Researcher: How does a binder cover a surface where oily side chains lie among charged ones, when burying a charge without a partner is costly? The target is a bacterial RelE/ParE family toxin from a type II toxin-antitoxin system, and the design is a 94-residue minibinder.

Target: MPYSVEFTEAARKAFLRLPAGVKAKIGSSIDSLGSNPRPRGCKKLRGEESMYHVRVGDYRNVYEIRDRVLLVLILRIGHRREVYR

Starting binder: DNVSFFVEYKYEGFTGFAELMNGKIIFIIQSPNTFLFFSIPAKNVSEEEQRKLMEEAVRETIKRLGGFSEKEKKEIMEFANRLFDEFMKRKKKQ

Backbone model:
Amino acid sequence: MPYSVEFTEAARKAFLRLPAGVKAKIGSSIDSLGSNPRPRGCKKLRGEESMYHVRVGDYRNVYEIRDRVLLVLILRIGHRREVYR
Amino acid sequence: DNVSFFVEYKYEGFTGFAELMNGKIIFIIQSPNTFLFFSIPAKNVSEEEQRKLMEEAVRETIKRLGGFSEKEKKEIMEFANRLFDEFMKRKKKQ
């Protein structure tokens, strides 16, 4: 697995508050980012050099890719309508 | 597309989450001072070998994060094994 996955404190709290079924789906999506940080369906945030998001059902995972150090940093997780900024 | 099998389990200040999906078991182990996130292969691997891989992954994750006392390492490993046991127990009832 080429990239390490880390969570910000905000992302950890958000993840732990997710309903269990949603945790399962998002957990799997995040684990896969370690193997492929730019999966089909990921979108780069406009105006951001290294920030991306992926949709998982009604939720969105916002993350940063730090290619130089092989790191995926999970920044925010939330319902699509709540993670619009 | 496949909904994975998952377990949440709490014991002595730890909360754990374990999920089987796409041939992997994904683990999250959390306490006030601890947040471990890792996965191990599950496809074509015996339960005994899966436990060994989980224990190795816990040790490597603890080493990478750093800052854990020997007591904390033991507590984390003990919890990881309890989570694994519960995960396997509930998986067999599935």

Modeller: The binder lays its sheet against the target's helices and a neighbouring strand. All structures and binding outcomes here are computed predictions, not measurements.

Researcher: Taking the start as the reference, what does F37->V do in the binder's fourth strand?

Modeller: Predicted affinity is far lower. F37 rests against target F7, I30 and D31, whereas the mutant cannot be placed reliably. Valine is probably too short to fill that space.

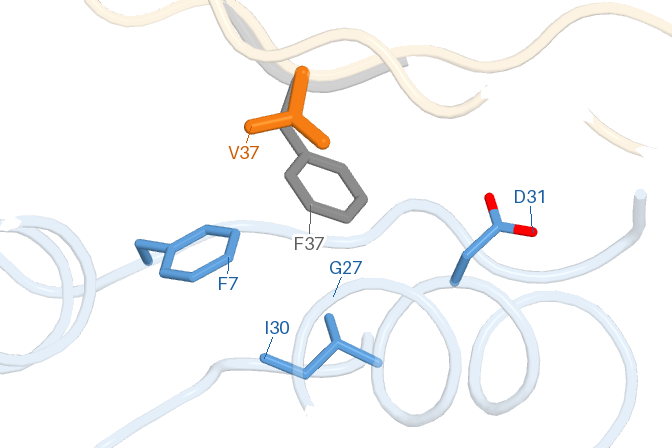
F37->V laid onto the earlier pose near target F7, G27, I30 and D31, with the old side chain gray, the new one orange and target residues blue. Here and below, any dashes link polar atoms that lie close in one sampled model; a bond that most other predictions lack is treated as absent in the text.

Researcher: And E19->I, in the second strand?

Modeller: The modelled interface improves, making this the reference. Both side chains touch target A24, whose methyl group likely suits a hydrocarbon better than a carboxylate. Binder V3 also reaches A24, although binder E8 loses its salt bridge to target K23.

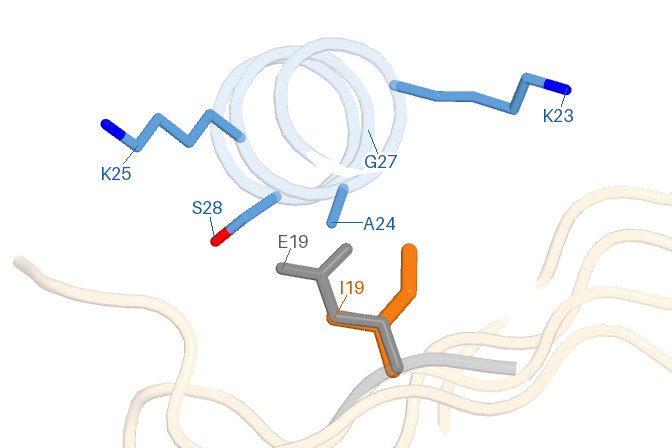
E19->I beside target K23, A24, K25, G27 and S28.

Researcher: What about F35->K, in the fourth strand?

Modeller: It ranks far worse. The phenyl ring lies against target F7, R12 and L16; with lysine, no dependable binding arrangement emerges. A positive charge is presumably unwelcome between oily groups and an arginine.

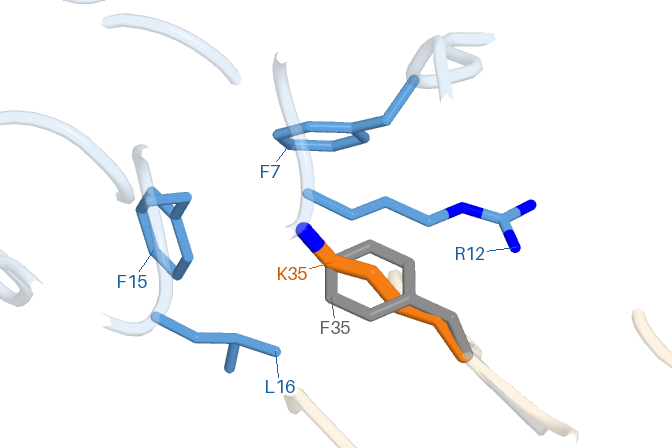
F35->K laid onto the earlier pose, with target F7, R12, F15 and L16.

Researcher: And F35->Y?

Modeller: Predicted affinity is lower. Tyrosine still meets target F7 and R12 but loses L16, suggesting that the added hydroxyl fits this largely nonpolar patch poorly.

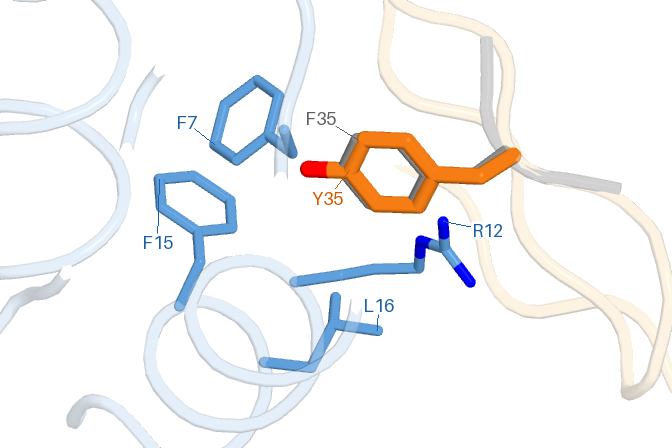
F35->Y with target F7, R12, F15 and L16.

Researcher: How does R64->Y fare, in the binder's first helix?

Modeller: It is predicted to impair binding. Arginine touches target S4 and forms a salt bridge with E6. Tyrosine leans on E6 and hydrogen-bonds to it, which apparently does not replace the charge pairing and the S4 contact.

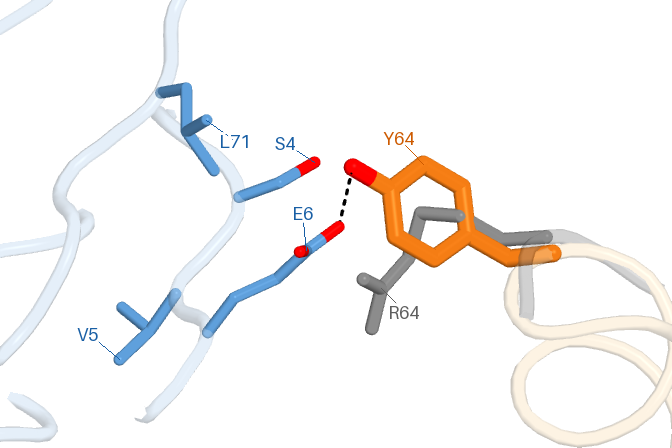
R64->Y near target S4, V5, E6 and L71.

Researcher: What happens with Q30->A, in the third strand?

Modeller: Predicted affinity is far higher, and the mutant becomes the reference. Both residues touch target L16, so the contacts alone don't explain the gain. Perhaps alanine avoids the cost of confining a flexible, polar amide against leucine.

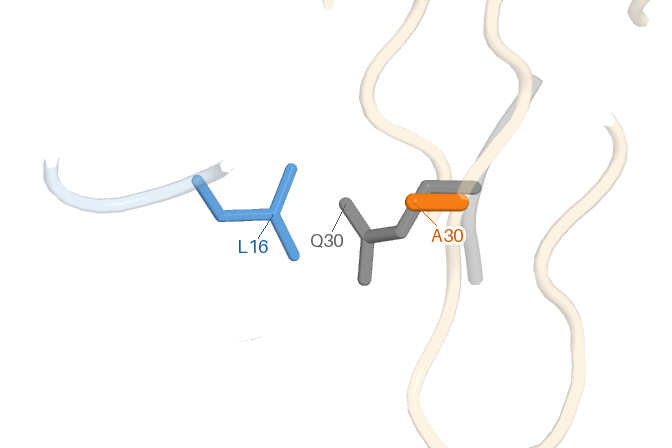
Q30->A beside target L16.

Researcher: What does F37->H do?

Modeller: The modelled interface deteriorates sharply. Phenylalanine now contacts target F7, G27, I30 and D31. Histidine keeps only D31, adding a hydrogen bond to it and a contact with target V5. Despite gains elsewhere, including binder E8 pairing with target K23, the polar ring seems a poor replacement for hydrophobic packing.

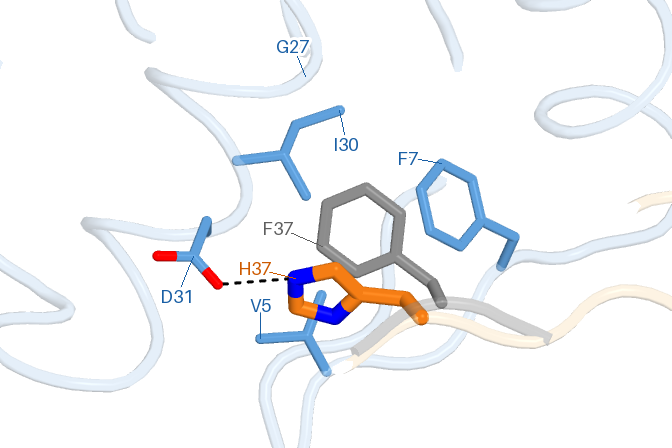
F37->H among target V5, F7, G27, I30 and D31.

Researcher: And I28->F, in the third strand?

Modeller: This mutant ranks worse. Isoleucine meets target F15, and the ring extends to F7 and G27 as well. Some other contacts form, but binder F37 loses target G27 and binder R64 loses target S4. The extra bulk may compete with F37 for room.

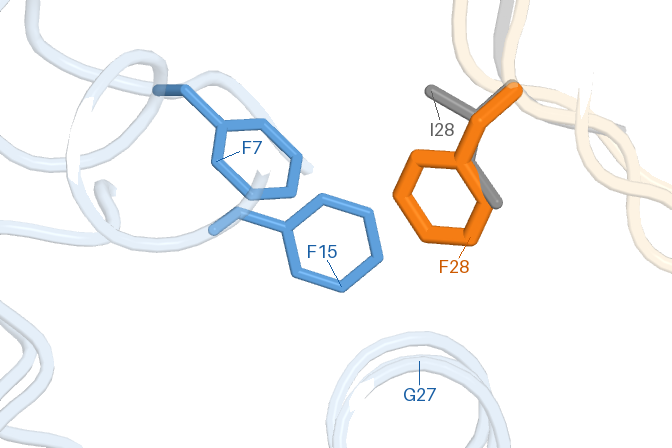
I28->F with target F7, F15 and G27.

Researcher: How about I19->V?

Modeller: Predicted affinity is essentially unchanged, so isoleucine stays. Valine also covers target A24, suggesting that either branched hydrocarbon is enough there.

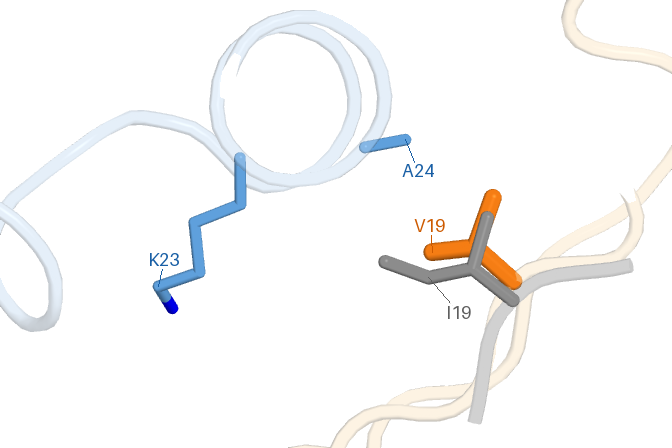
I19->V beside target K23 and A24.

Researcher: And F37->M?

Modeller: The modelled interface deteriorates. Methionine preserves the contacts with target F7, G27, I30 and D31, so lost partners are not the explanation. A flexible chain may fill this space less well than a rigid, flat ring.

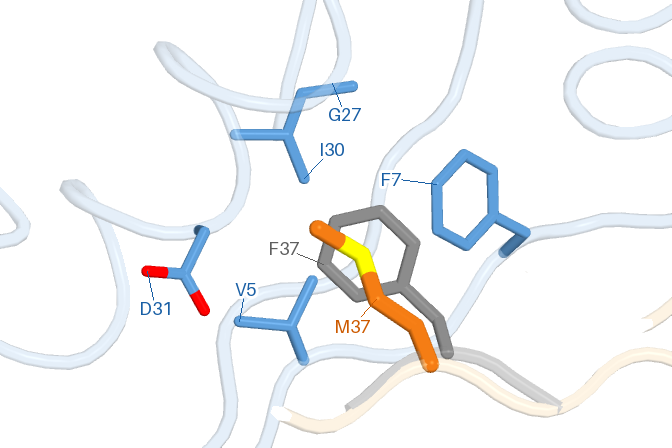
F37->M among target V5, F7, G27, I30 and D31.

Researcher: What comes of I26->Y, in the third strand?

Modeller: It is predicted to impair binding severely. Like isoleucine, tyrosine lies against target S28 and D31, and it adds a hydrogen bond to S28. Those contacts don't account for the drop, though the ring could be too bulky so close to the helix.

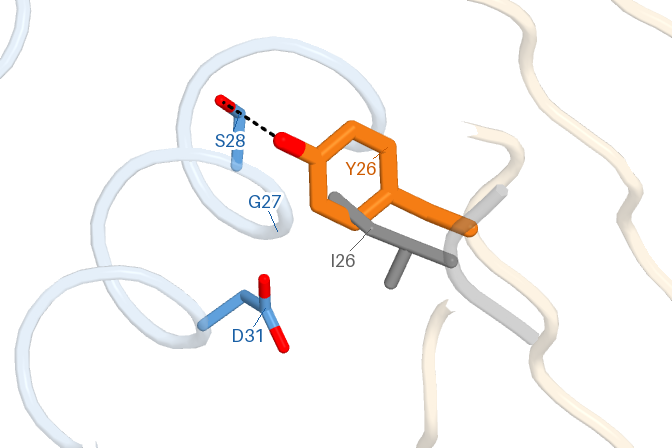
I26->Y near target G27, S28 and D31.

Researcher: And M21->A, in the second strand?

Modeller: That is predicted to improve binding, and it joins the reference. Methionine presses against target S28, which alanine only grazes. Binder F6 gains target G21, binder I19 gains target G27, and binder E8 pairs with target K23, while binder R64 loses target S4. Removing bulk may let the sheet settle against the helix.

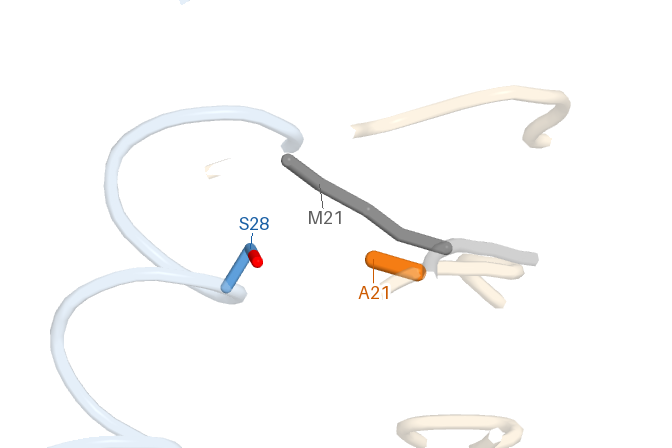
M21->A beside target S28.

Researcher: With A21 in the binder, what does I26->Y do?

Modeller: It again ranks far worse. Tyrosine hydrogen-bonds to target S28 but trades isoleucine's D31 contact for G27. Binder F6 loses target G21 and A24, and binder E8 loses its salt bridge. The poor fit therefore seems not to depend on the nearby methionine.

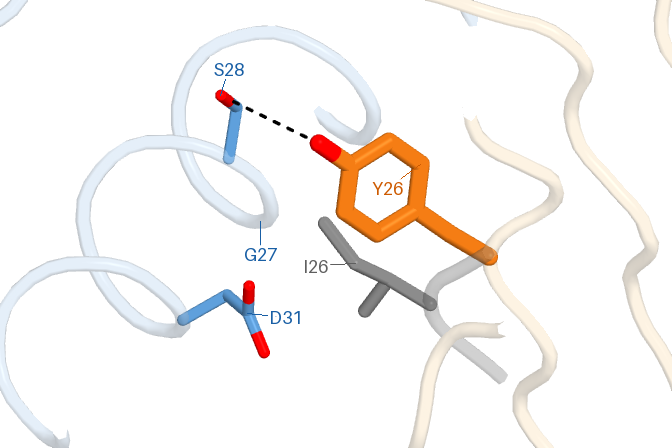
I26->Y in the A21 binder, with target G27, S28 and D31.

Researcher: What about V3->I, in the loop at the binder's amino terminus?

Modeller: It ranks about the same, and valine stays. Valine touches target A24, while isoleucine also reaches K25 and S28, without evident benefit.

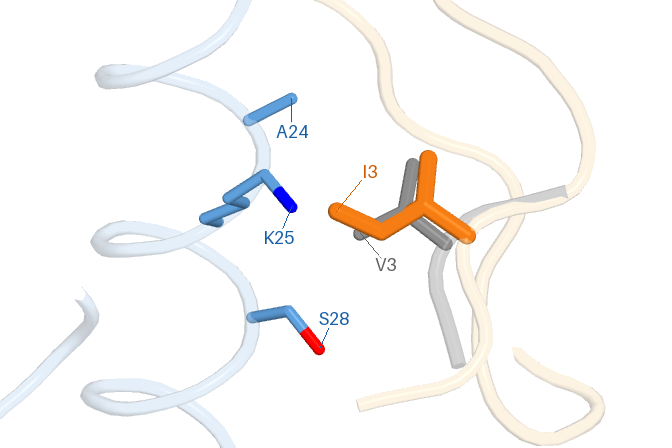
V3->I near target A24, K25 and S28.

Researcher: And D1->E, at the tip of that loop?

Modeller: Predicted affinity holds about level, so aspartate is kept. Its hydrogen bond to target S28 gives way to glancing contact with S28 and S29. That bond probably matters little at a chain end.

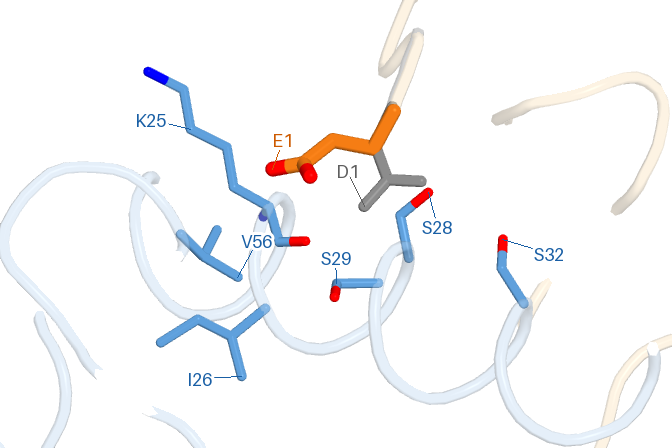
D1->E with target K25, I26, S28, S29, S32 and V56.

Researcher: How does S39->H fare, in the fourth strand?

Modeller: The modelled interface is about as good, and serine remains. Both residues hydrogen-bond to target D31. Histidine adds packing there, possibly offset by binder F17 losing target A24 and binder I19 losing target G27.

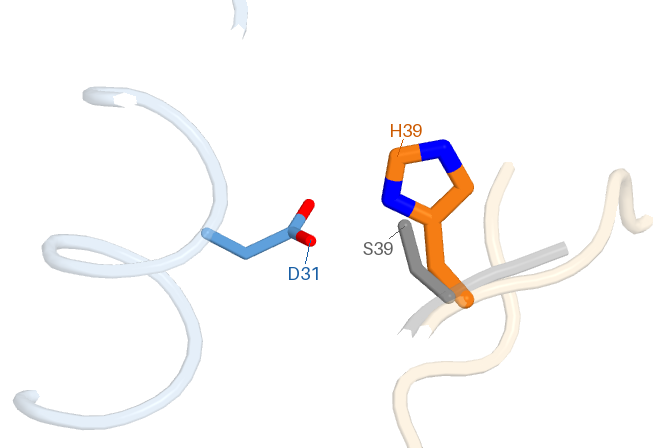
S39->H beside target D31.

Researcher: Which design ranks best overall?

Modeller: The one carrying the substitutions E19->I, Q30->A and M21->A. It ranks far better than the start, and its interface is predicted with confidence.

Final binder: DNVSFFVEYKYEGFTGFAILANGKIIFIIASPNTFLFFSIPAKNVSEEEQRKLMEEAVRETIKRLGGFSEKEKKEIMEFANRLFDEFMKRKKKQ

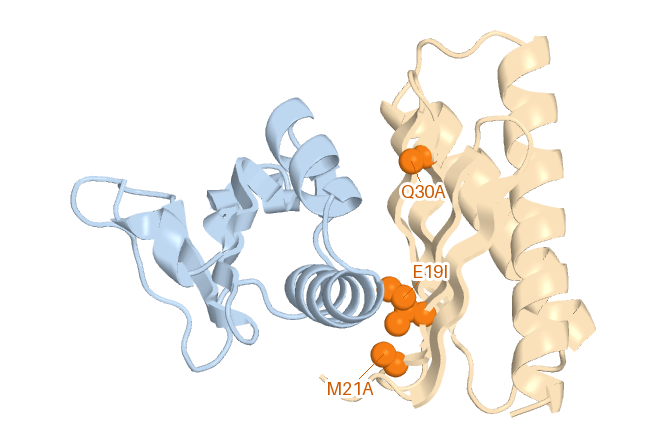
The whole final complex, with the target pale blue, the binder pale orange and side chains that differ from the start as orange spheres.

Researcher: So what does this target want from a binder?

Modeller: The predictions favor phenylalanine at binder positions 35 and 37, covering the hydrophobic surface formed by target F7, F15, L16 and I30. Every replacement tried at either position ranks worse, especially lysine at 35 and valine or histidine at 37.

Around those rings, they favor compact nonpolar binder residues: alanine at 30 against target L16, alanine at 21 near target S28, isoleucine or valine at 19 over target A24, and isoleucine at 26 and 28. Tyrosine at 26 and phenylalanine at 28 are disfavored despite making new contacts.

Among the polar contacts, binder R64 is preferred to tyrosine opposite target E6, and either serine or histidine at binder position 39 can hydrogen-bond to target D31. Binder E8 and K24 pair with target K23 and D31, and binder F6 and F17 cover the helix around target A20 and A24, but no substitution tests these positions. The conservative changes at binder positions 1 and 3 make little predicted difference.